Researcher: The target is a bacterial GIY-YIG domain-containing protein: MYFTYILYSLINNQYYIGCTNNLNDRIKRHNSGKVRSTKSYKPWKLVYKEAYNTLSEARKRESQIKSWHKRATIEKLINGLIV

The starting binder is an antibody Fv: VH: EVQLQQSGAELVRPGASVKLSCTASGFTFTDYSMHWVKQRPEQGLEWIGRIYPKYGYIRYAPKFQDKATITADTSSNTAYLQLSSLTSEDTAVYYCTRFDRYNGYVLDYWGQGTTLTVSS VL: DIQMTQTTSSLSASLGDRVTISCRASQDIFYNLNWYQQKPDGTVKLLIYYTDLLQSGVPSRFSGSGSGTDYSLTISNLEQEDIATYFCQQDLSEPFTFGGGTKLEIK

Predicted complex (target, then binder):
Amino acid sequence: MYFTYILYSLINNQYYIGCTNNLNDRIKRHNSGKVRSTKSYKPWKLVYKEAYNTLSEARKRESQIKSWHKRATIEKLINGLIV
Amino acid sequence: EVQLQQSGAELVRPGASVKLSCTASGFTFTDYSMHWVKQRPEQGLEWIGRIYPKYGYIRYAPKFQDKATITADTSSNTAYLQLSSLTSEDTAVYYCTRFDRYNGYVLDYWGQGTTLTVSS
Amino acid sequence: DIQMTQTTSSLSASLGDRVTISCRASQDIFYNLNWYQQKPDGTVKLLIYYTDLLQSGVPSRFSGSGSGTDYSLTISNLEQEDIATYFCQQDLSEPFTFGGGTKLEIK
């Protein structure tokens, strides 16, 4: 099982999009400062997830969400207004 | 000072409707979502739904979809919960609470609660 | 819907005690667990958010822990003002759901 996920920085209100096969472990790594791109703005809260059977599907979705480059669109996804 | 001031206690008859209010002060009302929670002694706390006043996004718990109507008036900084076709099961304390996505991403402030009694 | 369970509905303790209140989710909530205090007069306050983060103005004798489906609230050095009912709540997904509450009494 693979996840595409969105984290929210509780320090600066930024979103981070990623994918993983172990979501608990990955969140713990983000919050212990073991992920270079997220360590400066920990703690991070999980605010959205989608499950996929393959890594390829999860990565395709991750890239799609990243391509939006718009906070408002990400927030619509989180609030269930778009897919 | 963040404050959520709720309307006073209501005593209503079965079959009627009621509209409860929650007036916000001490923050920019349109920047936060407003949530409603029902409390009964034996059933605990139940989330009813929420509104984002700035965007008009409304979500209901499935149990309350046909019971509750949530609205907001941005000119008066007031959120409303309307309950229809009242029965004894609607007798409860109703809380409004603010979702603060800027500090904690959490329900951080609660109103004092409004007691609704539905009685013949 | 995610069900939240607090198996202990009431708890008696003495002033100065350390108490632990448990909360279990029906599925993994990935640290999305908050704790609320409801005083006898009905006043509700946030204590702990995101498992272990202390809300501003809350005494440091309150702490939270947990992961996966199992979470707890610990109150060290119990004081008279801690007489209240404590609720856990998940905010991973709507509808947000609450535990049944644990009423804390001083004996």
């Amino acid at each position: 099982m693979y996840f595409t996920y969105i984290l929210y920085s509780l320090i600066n209100n930024q979103y981070y999009i990623g994918c993983t096969n172990n979501l608990n472990d990955r969140i713990k790594r983000h919050n212990s400062g073991k992920v270079r791109s997220t360590k400066s703005y920990k703690p991070w809260k999980l605010v959205y997830k989608e499950a996929y059977n393959t890594l390829s599907e999860a990565r395709k979705r991750e890239s799609q969400i990243k391509s939006w480059h718009k906070r408002a669109t990400i927030e619509k996804l989180i609030n269930g207004l778009i897919v | 000072e963040v404050q959520l001031q709720q309307s006073g206690a209501e005593l209503v008859r079965p079959g009627a409707s009621v509209k409860l209010s929650c007036t916000a002060s001490g923050f920019t009302f349109t920047d936060y979502s407003m949530h409603w929670v029902k409390q009964r002694p034996e059933q605990g706390l139940e989330w009813i739904g929420r509104i984002y006043p700035k965007y008009g996004y409304i979500r209901y718990a499935p149990k309350f979809q046909d019971k509750a109507t949530i609205t907001a008036d941005t000119s008066s900084n007031t959120a409303y919960l309307q309950l229809s076709s009242l029965t004894s099961e609607d007798t409860a304390v109703y809380y409004c609470t603010r979702f603060d996505r800027y500090n904690g991403y959490v329900l951080d402030y609660w109103g004092q609660g409004t007691t609704l009694t539905v009685s013949s | 819907d995610i069900q939240m369970t607090q198996t202990t509905s009431s708890l008696s303790a003495s002033l100065g005690d350390r108490v632990t209140i448990s909360c279990r989710a029906s599925q993994d909530i990935f640290y999305n667990l908050n704790w609320y205090q409801q005083k006898p007069d009905g006043t509700v306050k946030l204590l702990i958010y995101y498992t272990d983060l202390l809300q501003s103005g809350v005494p440091s004798r309150f702490s939270g822990s947990g992961s996966g489906t199992d979470y707890s609230l610990t109150i060290s050095n119990l004081e008279q003002e801690d007489i209240a009912t404590y609720f856990c709540q998940q905010d991973l997904s709507e509808p947000f759901t609450f535990g049944g509450g644990t009423k804390l009494e001083i004996k």

Where do they meet?

Modeller: Nothing here has been made or assayed; structures and binding effects alike are predictions. Numbering is sequential along each chain. H: and L: mark the binder's heavy and light chains, and target residues have no prefix.

The light chain covers helix residues L23, N24 and I27 and a strand running from W44 to K49. The heavy chain shares that strand and reaches Y8, N13, E75 and L81.

Researcher: True or false: L:F30E, in CDR-L1, weakens binding.

Modeller: True, predicted binding becomes far weaker. The phenylalanine rests against L23, N24, I27, L46 and K49. Glutamate hydrogen-bonds to N24 but retains only N24 and I27 as partners, and L:Y31 loses I27. A carboxylate probably suits this largely nonpolar patch poorly. The starting design remains the current lead.

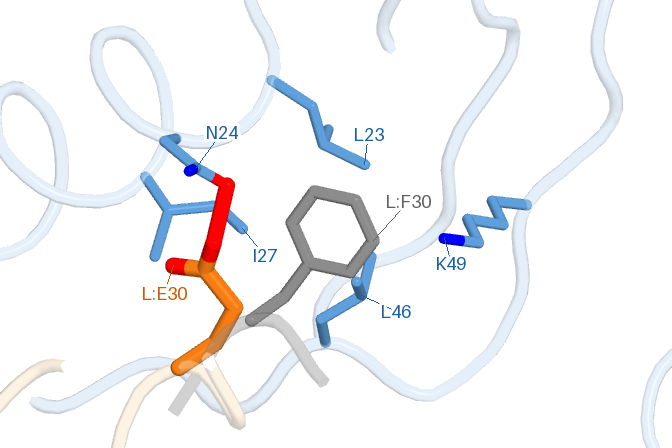
L:F30E beside target L23, N24, I27, L46 and K49, with the old side chain gray, the new one orange and target residues blue. Each close-up shows one of several predicted models, with close polar atoms joined by dashes; the text follows the consensus of the predictions, so the two can differ.

Researcher: Would the CDR-L3 mutant L:D91E/L:L92W bind more weakly than the current lead, or more strongly?

Modeller: Much more weakly, by prediction. L:D91 forms a salt bridge with K45, and L:L92 lies against L46. The mutant cannot be placed reliably, so its contacts offer no explanation.

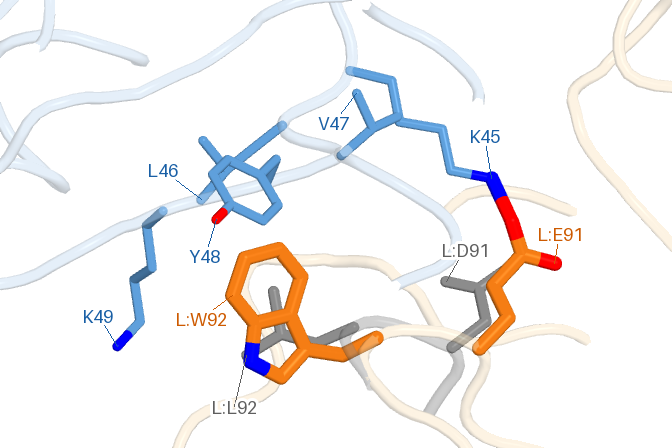
L:D91E/L:L92W beside target K45 through K49.

Researcher: Does H:Y102R/H:Y105R, in CDR-H3, give better affinity?

Modeller: No, poorer predicted affinity. The backbone hydrogen bond at H:102 shifts from N13 to Y8, and L:N32 loses contact with K45. H:R105 preserves the tyrosine's contacts with Y8, K45 and V47. This pair alone cannot assign blame.

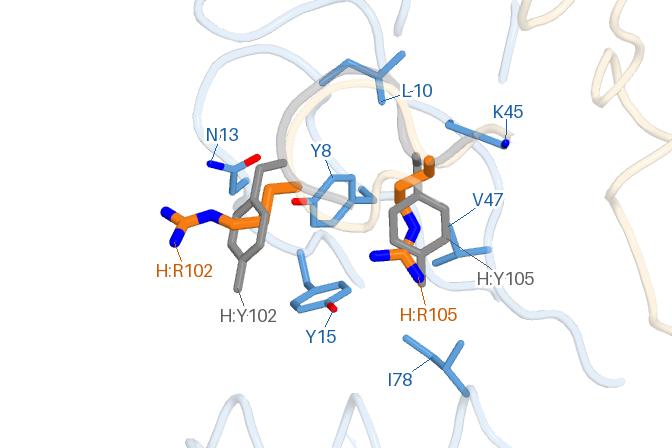
H:Y102R/H:Y105R near target Y8, N13, K45 and V47.

Researcher: Does L:D91G improve complementarity?

Modeller: No, modelled binding worsens sharply. Glycine cannot form the salt bridge and hardly reaches K45, probably leaving that lysine's charge poorly compensated.

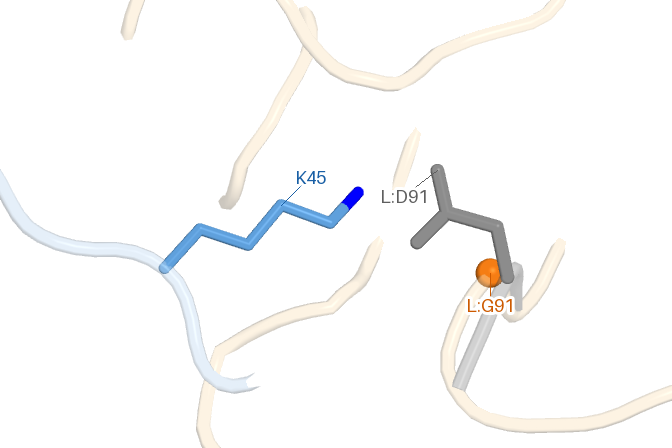
L:D91G beside target K45.

Researcher: H:G104R/L:Y50V, in CDR-H3 and CDR-L2: good or bad for binding?

Modeller: Good, predicted affinity rises, and this becomes the current lead. H:104 only grazes L10 and K45, before and after. L:V50 keeps K45 but gives up the tyrosine's packing with L10 and W44 and its hydrogen bond to the W44 backbone. L:Y31 gains contact with N24. These contacts do not readily explain the gain, and neither substitution can take sole credit.

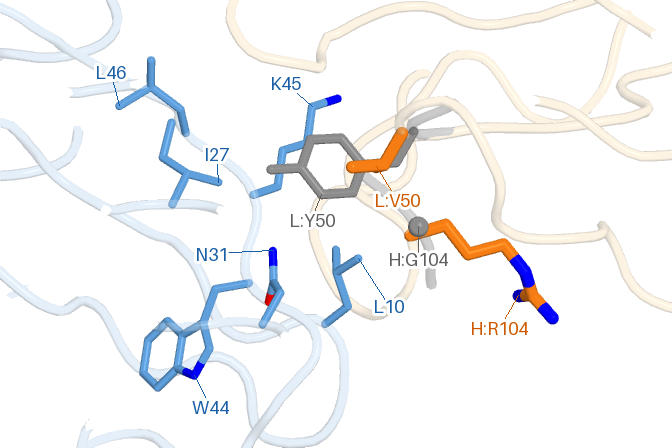
H:G104R/L:Y50V near target L10, W44 and K45.

Researcher: Would L:D28S, in CDR-L1, tighten or loosen the grip?

Modeller: Neither, the prediction suggests, so it is not kept. Serine loses the aspartate's hydrogen bond to N24 and finds no lasting contact. That bond seems to contribute little, perhaps because water competes for it.

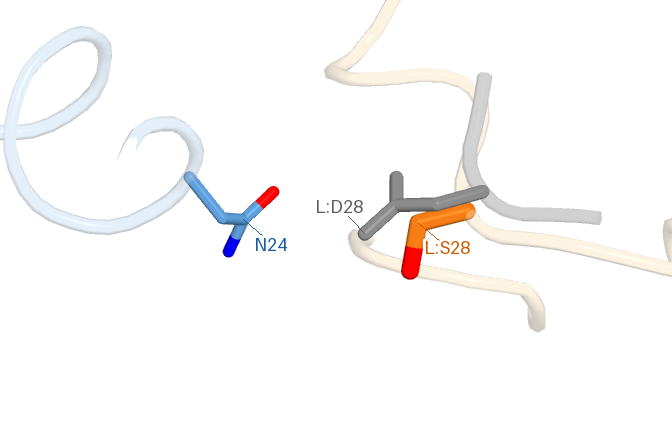
L:D28S beside target N24.

Researcher: True or false: L:F30Y weakens binding.

Modeller: False; predicted binding barely shifts. Tyrosine covers the same patch, from L23 and I27 across to L46 and K49. The ring appears to matter while the hydroxyl adds little, and phenylalanine stays.

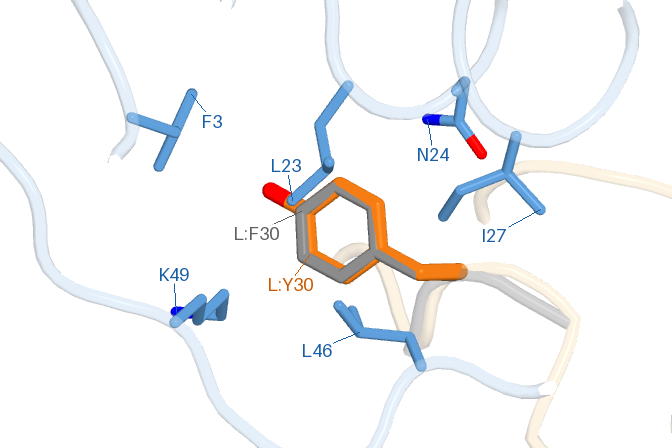
L:F30Y among target F3, L23, N24, I27, L46 and K49.

Researcher: Would H:Y105W bind more weakly or more strongly?

Modeller: Probably neither; computed binding is roughly equal. Tryptophan likewise lies against Y8, K45 and V47 and keeps the backbone hydrogen bond to K45. The larger ring finds no new partner, and tyrosine stays.

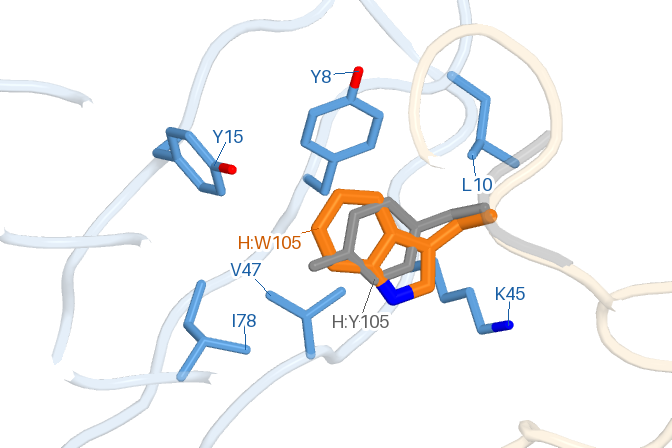
H:Y105W near target Y8, K45 and V47.

Researcher: Does H:R59A/L:Y31S, in CDR-H2 and CDR-L1, give better affinity than the current lead?

Modeller: No, it is predicted to be poorer. H:R59 only brushes N79 and G80, whereas L:Y31 leans on N24 and I27. Neither replacement holds a contact. L:L53 also loses P43, although H:R50 gains a hydrogen bond to the N79 backbone. Lost helix packing is a plausible cause, but is not isolated.

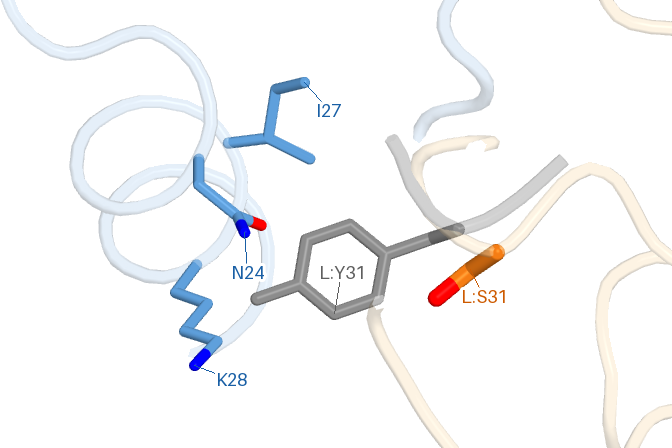
L:Y31S beside target N24, I27 and K28.

Researcher: Does H:R101K/H:R104S, in CDR-H3, improve complementarity?

Modeller: No, modelled binding is essentially unchanged, and both arginines stay. Lysine keeps the backbone hydrogen bond to Y8 and forms a salt bridge with E75 that the current lead lacks. Serine still skims L10 but no longer K45. Arginine at H:104 therefore looks unnecessary for the earlier gain, though the lysine could mask a loss.

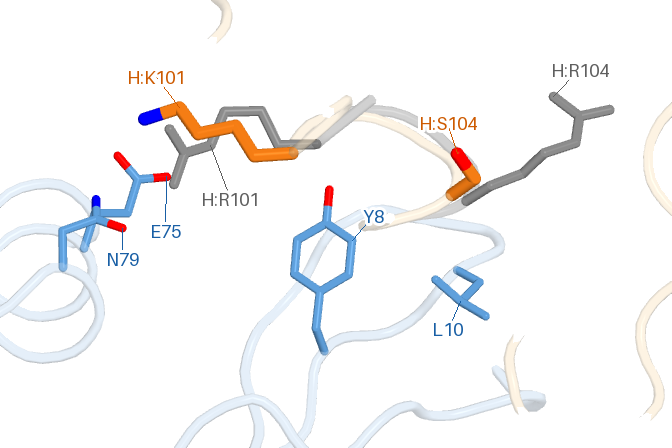
H:R101K/H:R104S near target Y8, L10, E75 and N79.

Researcher: H:Y105R alone: good or bad for binding?

Modeller: Neither, really. Predicted binding holds steady, and the current lead stands. Arginine keeps the packing with Y8, K45 and V47, presumably through its long aliphatic stem, and the backbone bond to K45. L:Y31 gains a hydrogen bond to the N24 backbone, while H:R101 loses its bond to Y8. This points toward H:Y102R in the earlier double mutant, although the background differs.

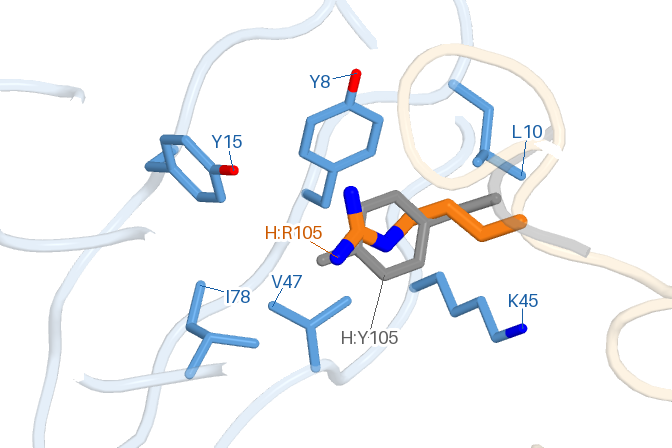
H:Y105R near target Y8, K45 and V47.

Researcher: Would H:Y102F/L:L53F tighten or loosen the grip?

Modeller: Loosen it, by prediction. H:F102 loses the tyrosine's backbone hydrogen bonds with Y8 and N13 and scarcely meets either. In CDR-L2, L:F53 touches P43 as leucine does, and L:Y49 picks up L10. The lost bonds may be responsible, but added bulk at L:53 could contribute.

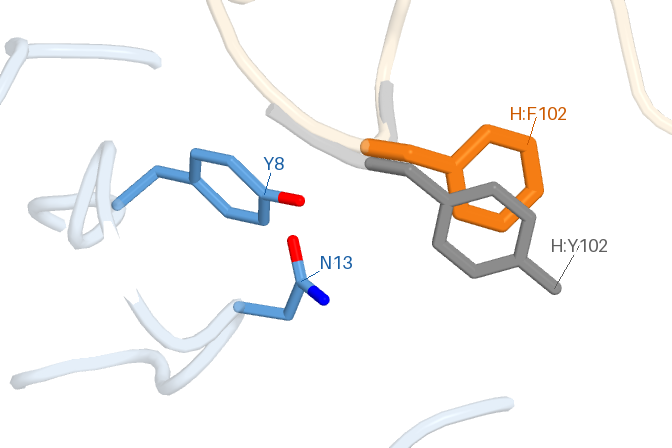
H:Y102F beside target Y8 and N13.

Researcher: True or false: H:R50H/L:Y31M weakens binding.

Modeller: True, it is expected to weaken. In CDR-H2, histidine loses the arginine's marginal contact with N79. Methionine, though hydrophobic, does not reproduce the tyrosine's packing against N24 and I27. A new hydrogen bond from H:Y55 to E75 and contact between H:Y57 and N79 apparently fail to compensate.

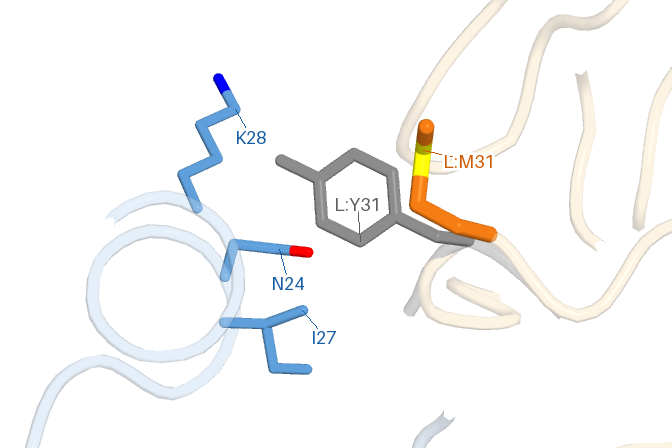
L:Y31M beside target N24, I27 and K28.

Researcher: Would L:D28F bind more weakly than the current lead, or more strongly?

Modeller: More strongly, by prediction, and it joins the current lead. Phenylalanine trades the aspartate's hydrogen bond for packing against N24, while L:Y31 and framework residue L:S67 gain hydrogen bonds to that asparagine. Since serine here is neutral in effect, the ring and its rearranged neighbours probably matter more than removing the charge.

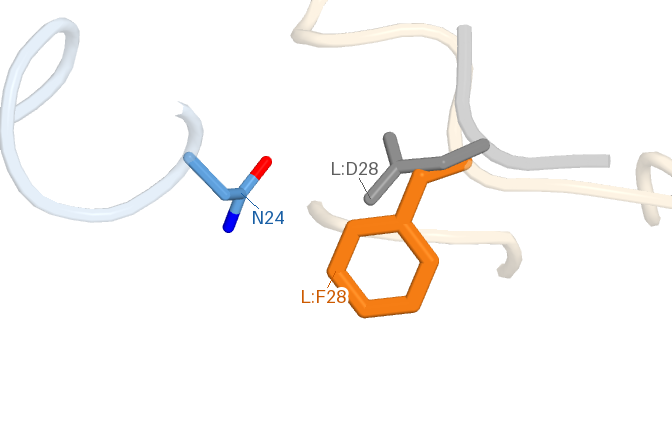
L:D28F beside target N24.

Researcher: Does H:V106G, in CDR-H3, give better affinity?

Modeller: No, poorer computed affinity. Only a faint K45 contact disappears directly, but the loop's contacts reshuffle. H:R101 and H:Y102 lose backbone bonds to Y8 and N13, respectively. Packing against Y8 passes from H:Y105 to H:Y102 and H:R104, and H:N103 gains a backbone bond to K45. Valine may support a loop shape that flexible glycine cannot.

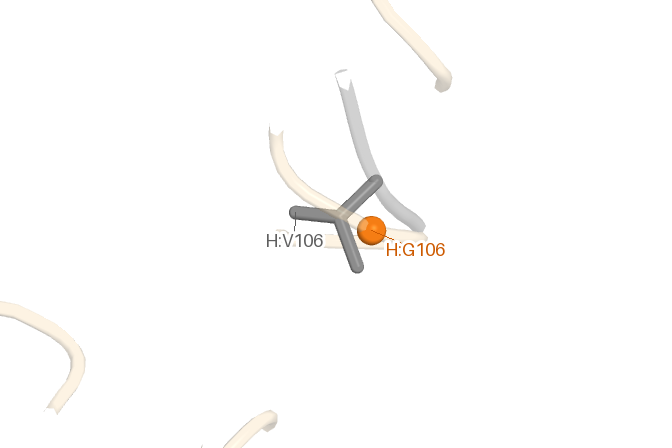
Close-up of H:V106G, with no target residue near enough to draw.

Researcher: Does H:R59F/L:Y31G improve complementarity?

Modeller: No, predicted binding worsens greatly. In the current lead, H:R59 hydrogen-bonds to the N79 backbone, and L:Y31 bonds to N24 while resting on N24 and I27. Neither replacement keeps a stable contact, and L:S67 loses its N24 bond, though L:V50 gains L10. Losses on both chains probably contribute.

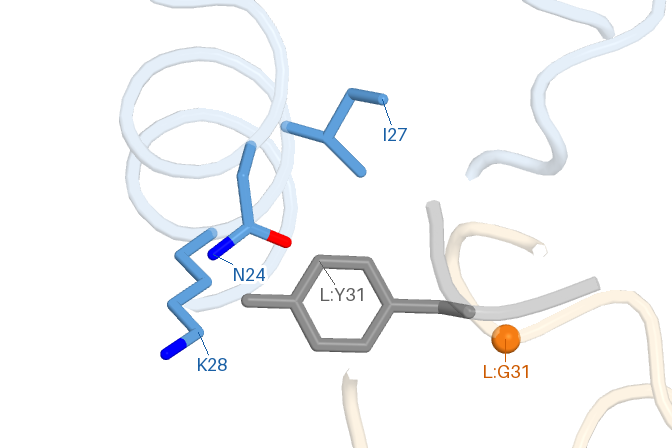
L:Y31G beside target N24, I27 and K28.

Researcher: L:N32I, in CDR-L1: good or bad for binding?

Modeller: Bad; modelled binding drops steeply. Asparagine touches K45 and hydrogen-bonds to the L46 backbone. Isoleucine touches both, but its side chain cannot make that bond, possibly leaving a backbone group unsatisfied. The bonds from H:R59 to N79 and H:R101 to Y8 also disappear.

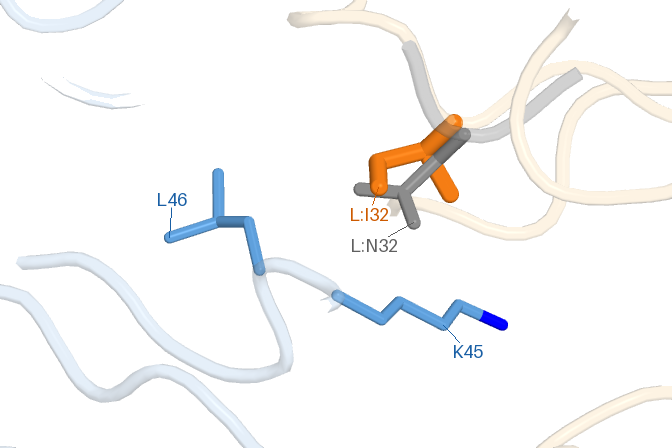
L:N32I beside target K45 and L46.

Researcher: Would L:L92G tighten or loosen the grip?

Modeller: Likely neither; predicted binding is about the same, and leucine stays. Glycine gives up contact with L46 and K49, and H:R59 loses its N79 bond, so these look dispensable. The drop with L:D91E/L:L92W thus more plausibly reflects the longer acid, the bulky tryptophan or both than the missing leucine.

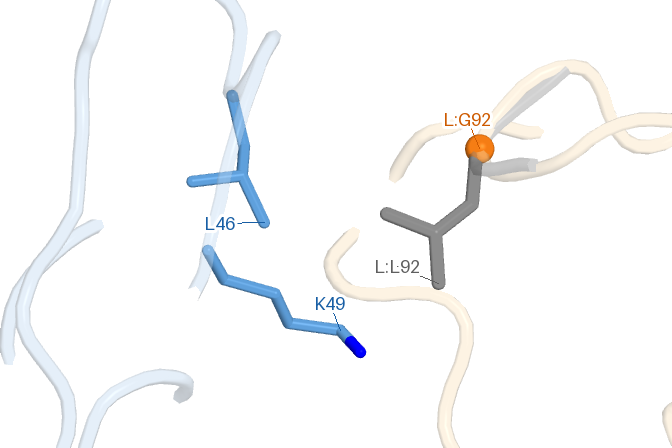
L:L92G beside target L46 and K49.

Researcher: Which design is best overall?

Modeller: H:G104R/L:D28F/L:Y50V, which is predicted to bind far better than the starting design: VH: EVQLQQSGAELVRPGASVKLSCTASGFTFTDYSMHWVKQRPEQGLEWIGRIYPKYGYIRYAPKFQDKATITADTSSNTAYLQLSSLTSEDTAVYYCTRFDRYNRYVLDYWGQGTTLTVSS VL: DIQMTQTTSSLSASLGDRVTISCRASQFIFYNLNWYQQKPDGTVKLLIYVTDLLQSGVPSRFSGSGSGTDYSLTISNLEQEDIATYFCQQDLSEPFTFGGGTKLEIK

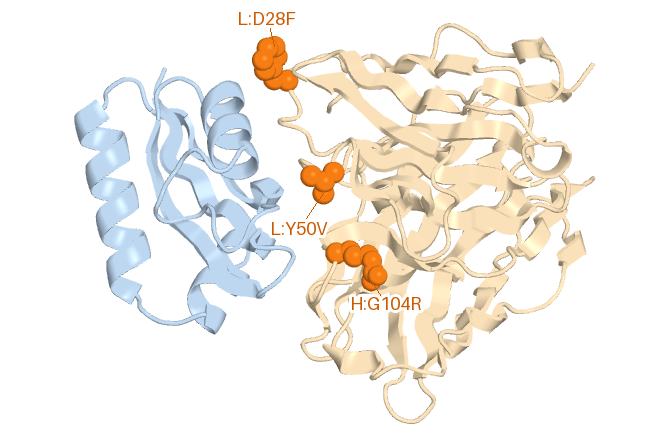
The final complex, with the target pale blue, the binder pale orange and side chains that differ from the start as orange spheres.

Researcher: What does this target want from a binder?

Modeller: The predictions favor aromatic rings against the helix around N24 and I27: phenylalanine at L:28, phenylalanine or tyrosine at L:30, and probably tyrosine at L:31, although that position changes only in pairs. Along the strand they favor specific polar partners, aspartate at L:91 for K45 and asparagine at L:32 for the L46 backbone. They also favor H:G104R/L:Y50V as a pair, valine at H:106, and probably tyrosine at H:102 beside Y8 and N13.

H:105 accepts tyrosine, tryptophan or arginine, and L:92 can lose its side chain. The predictions argue against an acid at L:30, isoleucine at L:32, glycine at L:91 or H:106, and probably any loss of the ring at L:31.